# Mutating a minibinder against an Adhaeribacter thioredoxin family protein

The target, a thioredoxin family protein from Adhaeribacter: MPIQKATDTELRSLIFENARVVVKFTKTDCPVCERMGQTFRKLSEDARYQDVKFLLMDAAENPVSSKEVHLSGTPFFAVYLGGILIQCKLVAEENELEELLAELHKV

The starting binder, 89 residues long: NRIPMNLERLEMNVRYHKGVIREIEEEGEVEAGAINRKQLDALKKAFDKFEADPGDKELLLEASDLLFELRRSLREFYRELKARKRAAQ

Predicted complex (target, then binder):
């Protein structure tokens, strides 16, 4: 599924329109964000997650959404199921991101 | 049918929705802001009771029901808001 860039004005509609959503909050000049961006793209194309909407948000350009999840650094990830925020955290490794995505199918 | 709730998820969603409702209020959505604020206040009260006695399943269900009610209200508000923005273009 293609990764969609999203903004503060779009996010809330997107989390209600899609059953399963993951958001990556990122910034420029962030090497971990770049490495995790490659991982994010790889996982977005993985058959396990074909029912998950992958969103990308620039943390500095979207301060409202960043504040709402109490973003502590980048890259920060949040997962929503049925419009409910079920987990969010700073993630630096692929296995951590896979664990986060797995939360979307545990119901 | 419900998403499983626990102490951590409830706390996280109370905090998250405080920000969402503040934004609704700051955008001048007076009626929606007032309704959702009342719902958030009820949820916070139920969460505080559950946090003080986390083994009590009835308190967990009460807080969970209030969260689901708030999310239903917010879903409808954002659906209506999106429709208004489309009509204004």
């Amino acid at each position: 599924m293609p990764i969609q860039k999203a903004t503060d004005t779009e996010l809330r509609s997107l989390i209600f329109e899609n059953a399963r959503v993951v958001v990556k909050f990122t910034k420029t000049d962030c090497p971990v964000c770049e490495r995790m961006g490659q991982t994010f793209r790889k996982l977005s194309e993985d058959a396990r997650y074909q029912d998950v909407k992958f969103l990308l948000m620039d943390a500095a350009e979207n301060p409202v959404s960043s504040k709402e999840v109490h973003l502590s650094g980048t890259p920060f990830f949040a997962v929503y199921l049925g419009g409910i925020l079920i987990q969010c955290k700073l993630v630096a490794e692929e296995n951590e991101l896979e664990e986060l995505l797995a939360e979307l199918h545990k119901v | 049918n419900r998403i499983p709730m626990n102490l951590e998820r409830l706390e996280m969603n109370v905090r998250y929705h405080k920000g969402v409702i503040r934004e609704i209020e700051e955008e001048g959505e007076v009626e929606a802001g007032a309704i959702n604020r009342k719902q958030l206040d009820a949820l916070k009260k139920a969460f505080d009771k559950f946090e003080a006695d986390p083994g009590d399943k009835e308190l967990l269900l009460e807080a969970s029901d209030l969260l689901f009610e708030l999310r239903r209200s917010l879903r409808e508000f954002y659906r209506e808001l999106k429709a208004r923005k489309r009509a204004a273009q």

The target site combined a helix carrying R12, F16 and E17, a patch from E68 to H70, and strands with a connecting loop from Y80 to C88. The binder faced it mainly with helices 1 and 3.

All structures and effects here were predicted by computer and judged at the interface, not measured. Each step mutated the working design, meaning the best binder so far.

## Step 1: N13->F/E23->V

On binder helix 1, N13 hydrogen-bonded to the target's L85 backbone, while E23 formed a salt bridge with target R12. Mutating both was predicted to loosen binding greatly. No reliable pose emerged, though neither hydrophobic replacement could have made the original polar bond.

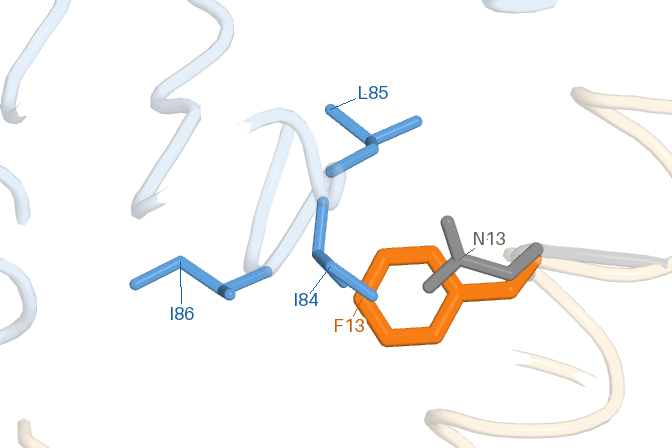
N13->F overlaid on the earlier pose, with the old side chain gray, the new one orange and target I84, L85 and I86 blue. These views use one predicted model apiece and draw its polar contacts as dashes; the description keeps to bonds found in a majority of the models.

## Step 2: E23->D/R71->K

E23 paired with target R12, and R71 on helix 3 lay against target F16, G83 and I84. Predicted binding went down, and the binder's placement was uncertain. Both charges were preserved, so reach or shape may have mattered.

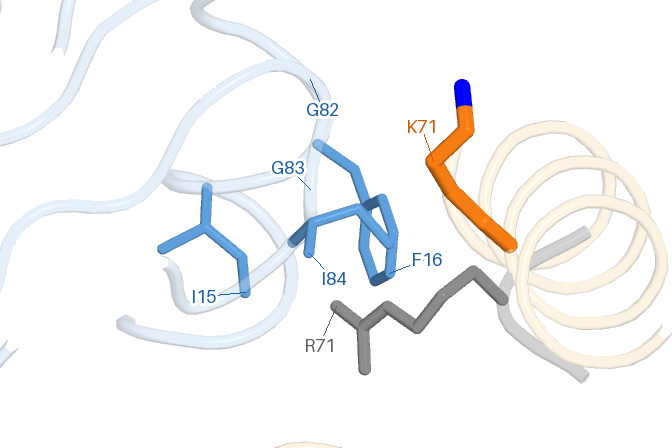
R71->K beside target I15, F16 and G82 to I84.

## Step 3: R75->I

R75 on helix 3 rested on target F16. Isoleucine was probably a neutral change and was not kept. It also touched target F16, suggesting that this contact needed no charge. The pose shifted, with binder R9 trading its hydrogen bond to target I86 for bonds to Q87 and C88.

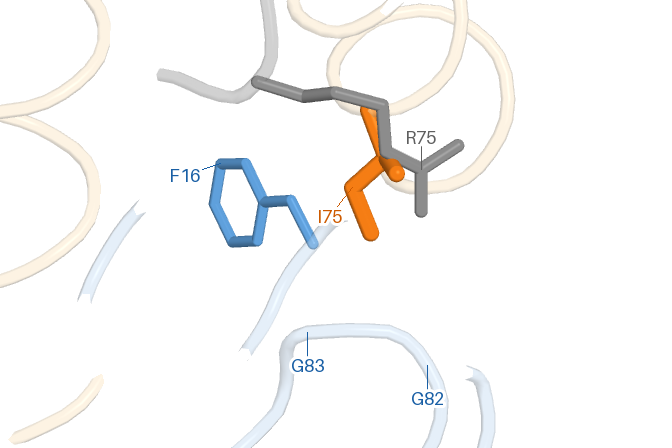
R75->I beside target F16, G82 and G83.

## Step 4: R9->W/N13->L

On helix 1, R9 and N13 hydrogen-bonded to the target backbone at I86 and L85, and R9 also paired with target E103. For predicted binding, the double mutation was highly detrimental. There was no dependable pose, but losing both bonds to the strand was a plausible cause.

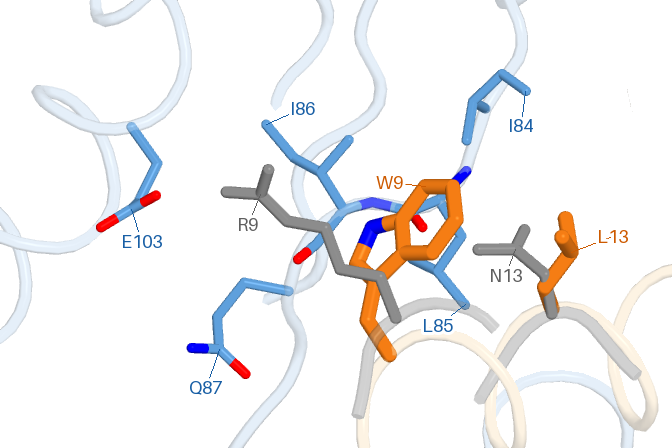
R9->W/N13->L overlaid on the earlier pose, near target I84 to Q87 and E103.

## Step 5: N13->V

This step changed only N13, the partner of the target's L85 backbone. Modelled affinity fell sharply, and the binder could not be placed reliably. Valine is close to asparagine in size but lacks its amide, which pointed to the hydrogen bond as the important feature.

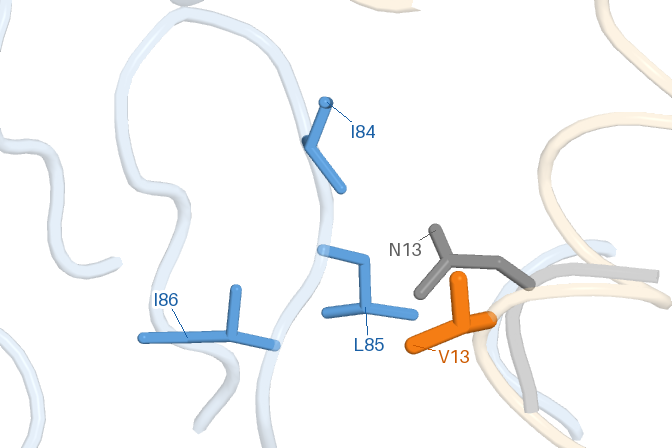
N13->V beside target I84, L85 and I86.

## Step 6: F68->H

F68 on helix 3 leaned on target I84. The variant's affinity was estimated to be far higher, and it became the working design.

H68 itself made no steady target contact. Instead, helix 1 gained hydrogen bonds to the target backbone: binder R15 to target E68, and binder Y16 and H17 to target G83. The benefit may therefore have been indirect, outweighing losses such as R9's salt bridge to target E103.

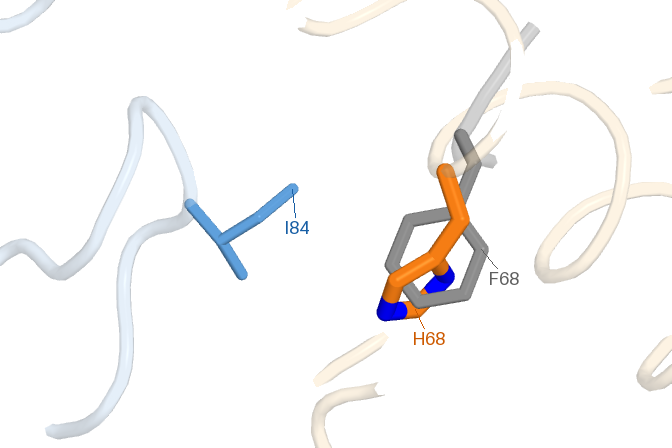
F68->H beside target I84.

## Step 7: M12->I

M12 on helix 1 touched target L85. Isoleucine was flagged as probably binding much more loosely. It kept that contact, but the new backbone bonds from binder R15 and Y16 disappeared. In this setting, the branched side chain may have disturbed how the helix sat.

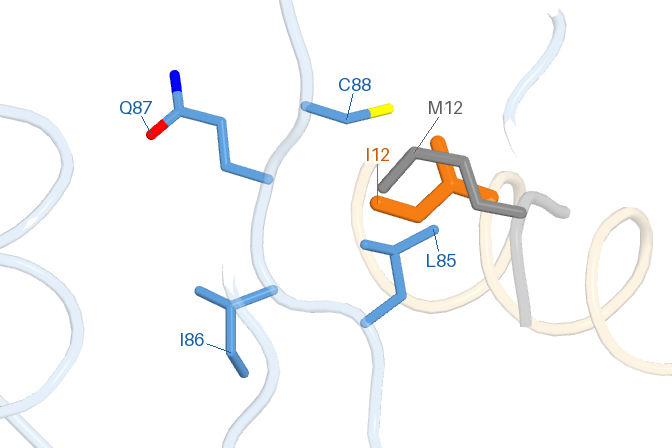
M12->I beside target L85 to C88.

## Step 8: I3->W/L67->Y

I3, in the binder's opening loop, touched target L81, I84 and I86, while L67 on helix 3 also met target I84. Computed binding dropped steeply, with no trustworthy pose. Two large rings may have crowded this hydrophobic patch.

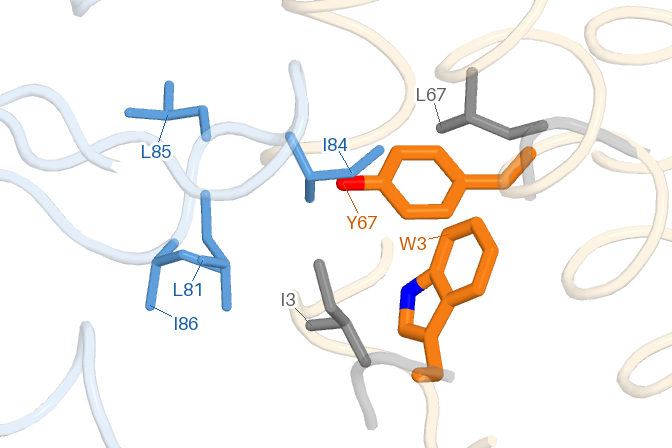
I3->W/L67->Y overlaid on the earlier pose, near target L81 and I84 to I86.

## Step 9: I3->T/N13->D

I3 sat on that same patch, and N13 bonded to the target's L85 backbone. The prediction was a much worse binder, without a clear pose. Threonine offers less hydrophobic surface, and aspartate lacks asparagine's hydrogen bond donor, so either could have contributed.

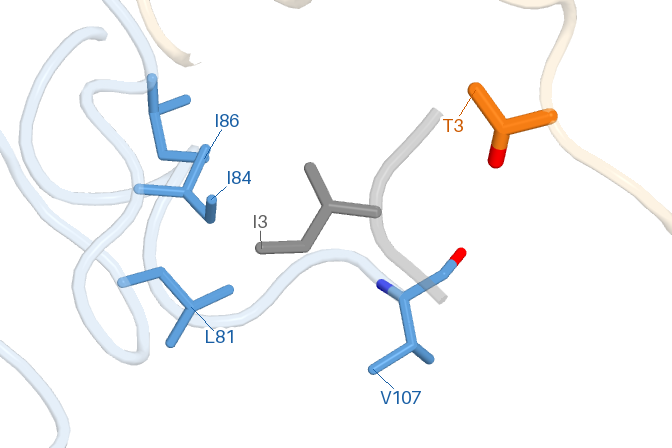
I3->T overlaid on the earlier pose, near target L81, I84, I86 and V107.

## Step 10: R15->Q/E23->Q

On helix 1, R15 hydrogen-bonded to target E68 and H70, and E23 paired with target R12. Removing both charges was very harmful to modelled binding.

Q15 merely touched target H70, and Q23 replaced the salt bridge with a hydrogen bond. Both bonds to target G83 also vanished, suggesting that the wider polar network had weakened.

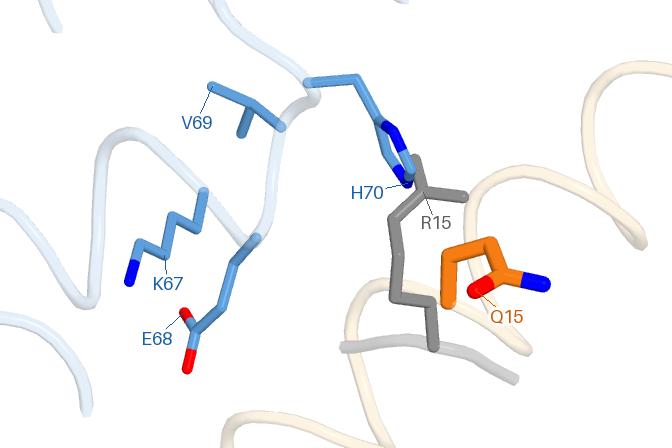
R15->Q beside target K67 to H70.

## Step 11: R71->K

R71 now touched target G82 and I84 and hydrogen-bonded to the G82 backbone. With lysine, expected affinity fell. K71 kept only the I84 contact, and binder Y16 lost its bond to target G83. Arginine's longer, forked side chain probably suited this loop better.

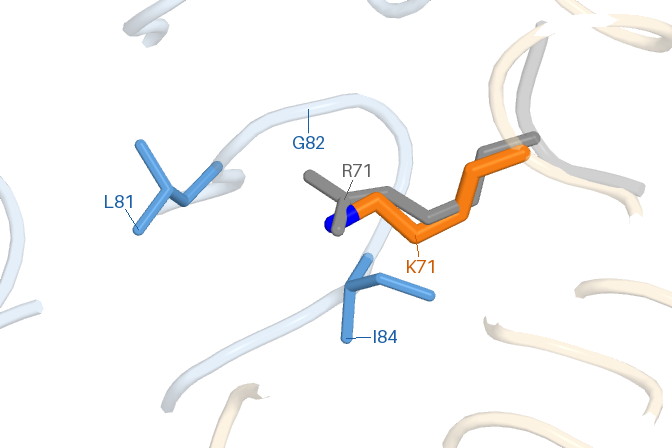
R71->K beside target L81, G82 and I84.

## Step 12: K82->R

K82 on helix 3 formed a salt bridge with target E17. The variant's estimated affinity was close to that of the working design, so lysine stayed. Arginine made the same bridge, apparently adding little.

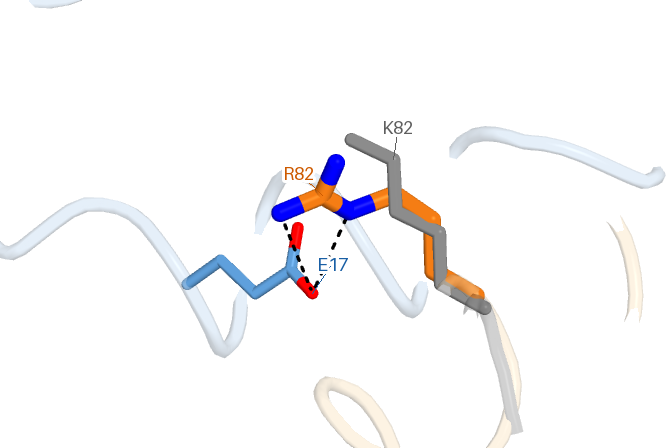
K82->R beside target E17.

## Step 13: G19->F/R71->W

The backbone of G19 on helix 1 hydrogen-bonded to target R12, while R71 contacted target G82 and I84. The pair of mutations was predicted to make binding far looser.

F19 reached target K67, E68 and H70, and W71 spread across target F16 and G82 to I84. However, the pose shifted and binder R9 and R15 lost hydrogen bonds. The extra bulk seemed to gain packing at the expense of polar contacts.

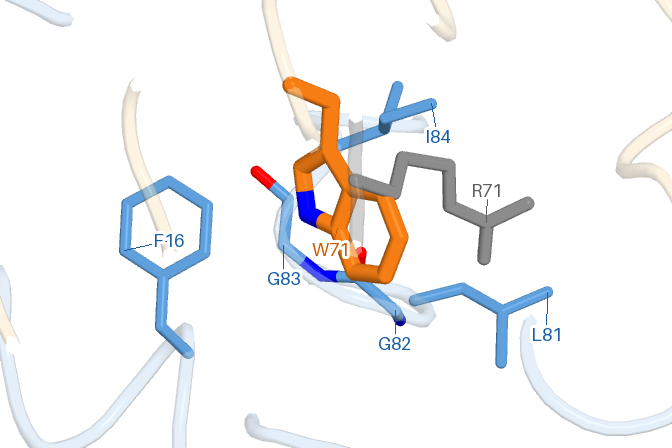
R71->W beside target F16 and L81 to I84.

## Step 14: R9->M/M12->A

R9 bonded to the target's I86 backbone, and M12 lay on target L85. Predicted binding moved sharply downward, leaving no reliable pose. Removing a hydrogen bond donor and a hydrophobic contact together may have cost the binder its hold on the strand.

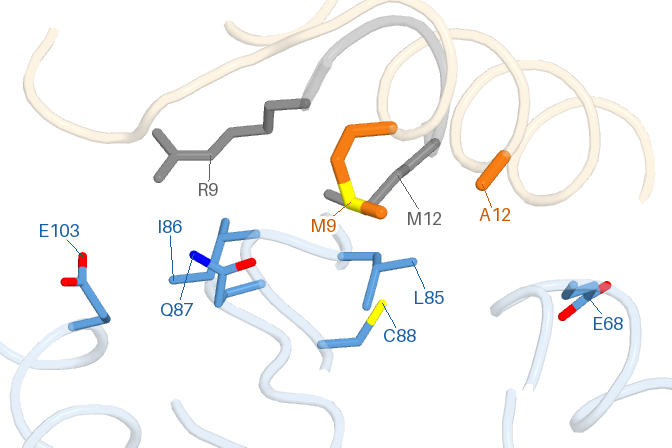
R9->M/M12->A beside target E68, L85 to C88 and E103.

## Step 15: Y16->L/H68->F

Y16 on helix 1 touched target I15 and Y80 and bonded to the G83 backbone, while H68 had no steady target contact. The variant was predicted to be a better binder and became the working design.

L16 nestled against target I15, F16 and Y80, and the restored F68 made no lasting contact. Binder E8 also gained a hydrogen bond to target H70. Leucine plausibly fitted the hydrophobic patch well, but neither mutation was tested alone on this design.

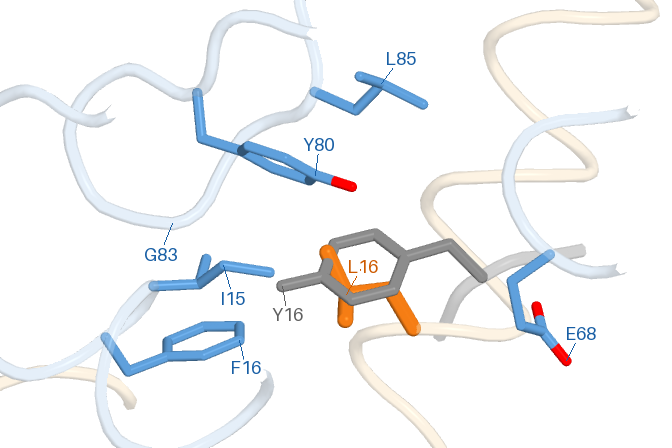
Y16->L among target I15, F16, E68, Y80, G83 and L85.

## Step 16: K82->R

In the new working design, K82 touched target E17 without a salt bridge. Arginine was strongly detrimental to computed binding.

R82 did form the bridge, but distant binder E8 lost its contacts with target H70. The local chemistry did not explain why this differed from step 12.

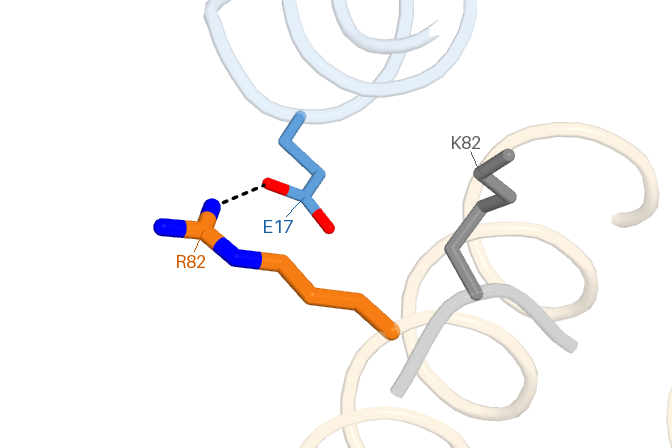
K82->R beside target E17, with the old binder overlaid on the new pose.

## Step 17: M12->I/R71->K

M12 now touched target V69, H70 and L85, and R71 touched target I84. With both mutated, predicted affinity fell steeply. The replacements kept those contacts, but binder R15 lost its salt bridge to target E68 and binder K82 left target E17, suggesting an indirect effect.

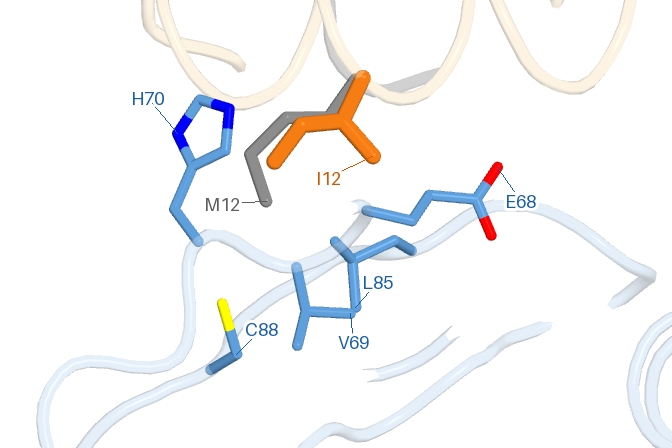
M12->I beside target E68 to H70, L85 and C88.

## Step 18: M12->I

This time M12, against target V69, H70 and L85, changed alone. Estimated affinity stayed near that of the working design, and methionine was retained.

I12 preserved those contacts. That implicated R71->K, alone or in combination, in the previous step's drop. Set against step 7, it also suggested that tolerance for isoleucine depended on the surrounding sequence.

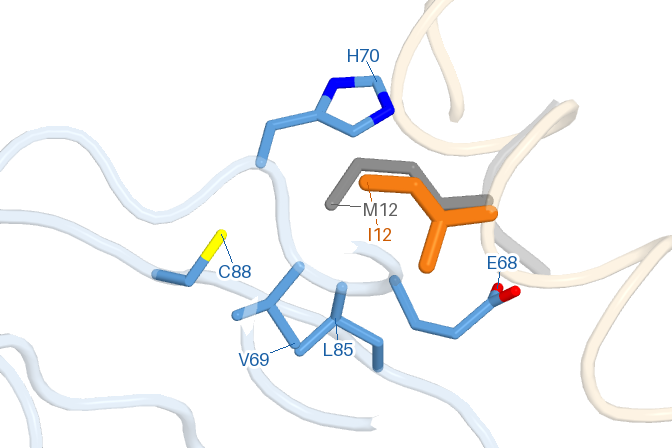
M12->I near target E68, V69, H70, L85 and C88.

## The final design

The best design came from step 15 and was predicted to bind far better than the start. Because binder position 68 had returned to phenylalanine, its only net mutation was Y16->L.

Final sequence: NRIPMNLERLEMNVRLHKGVIREIEEEGEVEAGAINRKQLDALKKAFDKFEADPGDKELLLEASDLLFELRRSLREFYRELKARKRAAQ

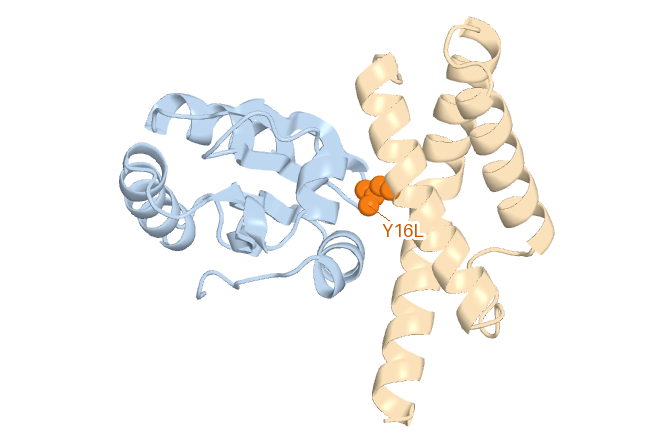
The final complex, with the target pale blue, the binder pale orange and the Y16->L side chain as orange spheres.

## What this target wants

The predictions favored a hydrophobic center, with leucine at binder position 16 against target I15, F16 and Y80. Binder M12 covered target V69, H70 and L85, binder L67 met target I84, and binder Y78 lay on target F16. Either arginine or isoleucine served at binder position 75.

Around that center, they favored specific polar contacts. Single mutations supported asparagine at binder position 13, bonding to the target's L85 backbone, and arginine over lysine at 71. Binder R9, R15 and E23, facing target I86, E68 and R12 respectively, also looked worth keeping, though they were changed only in double mutants.

The predictions disfavored removing those polar groups or adding pairs of bulky rings at binder positions 3 and 67 or 19 and 71. Even the mild M12->I and K82->R were neutral in one design and very costly in another, so conservative swaps need rechecking whenever the interface changes.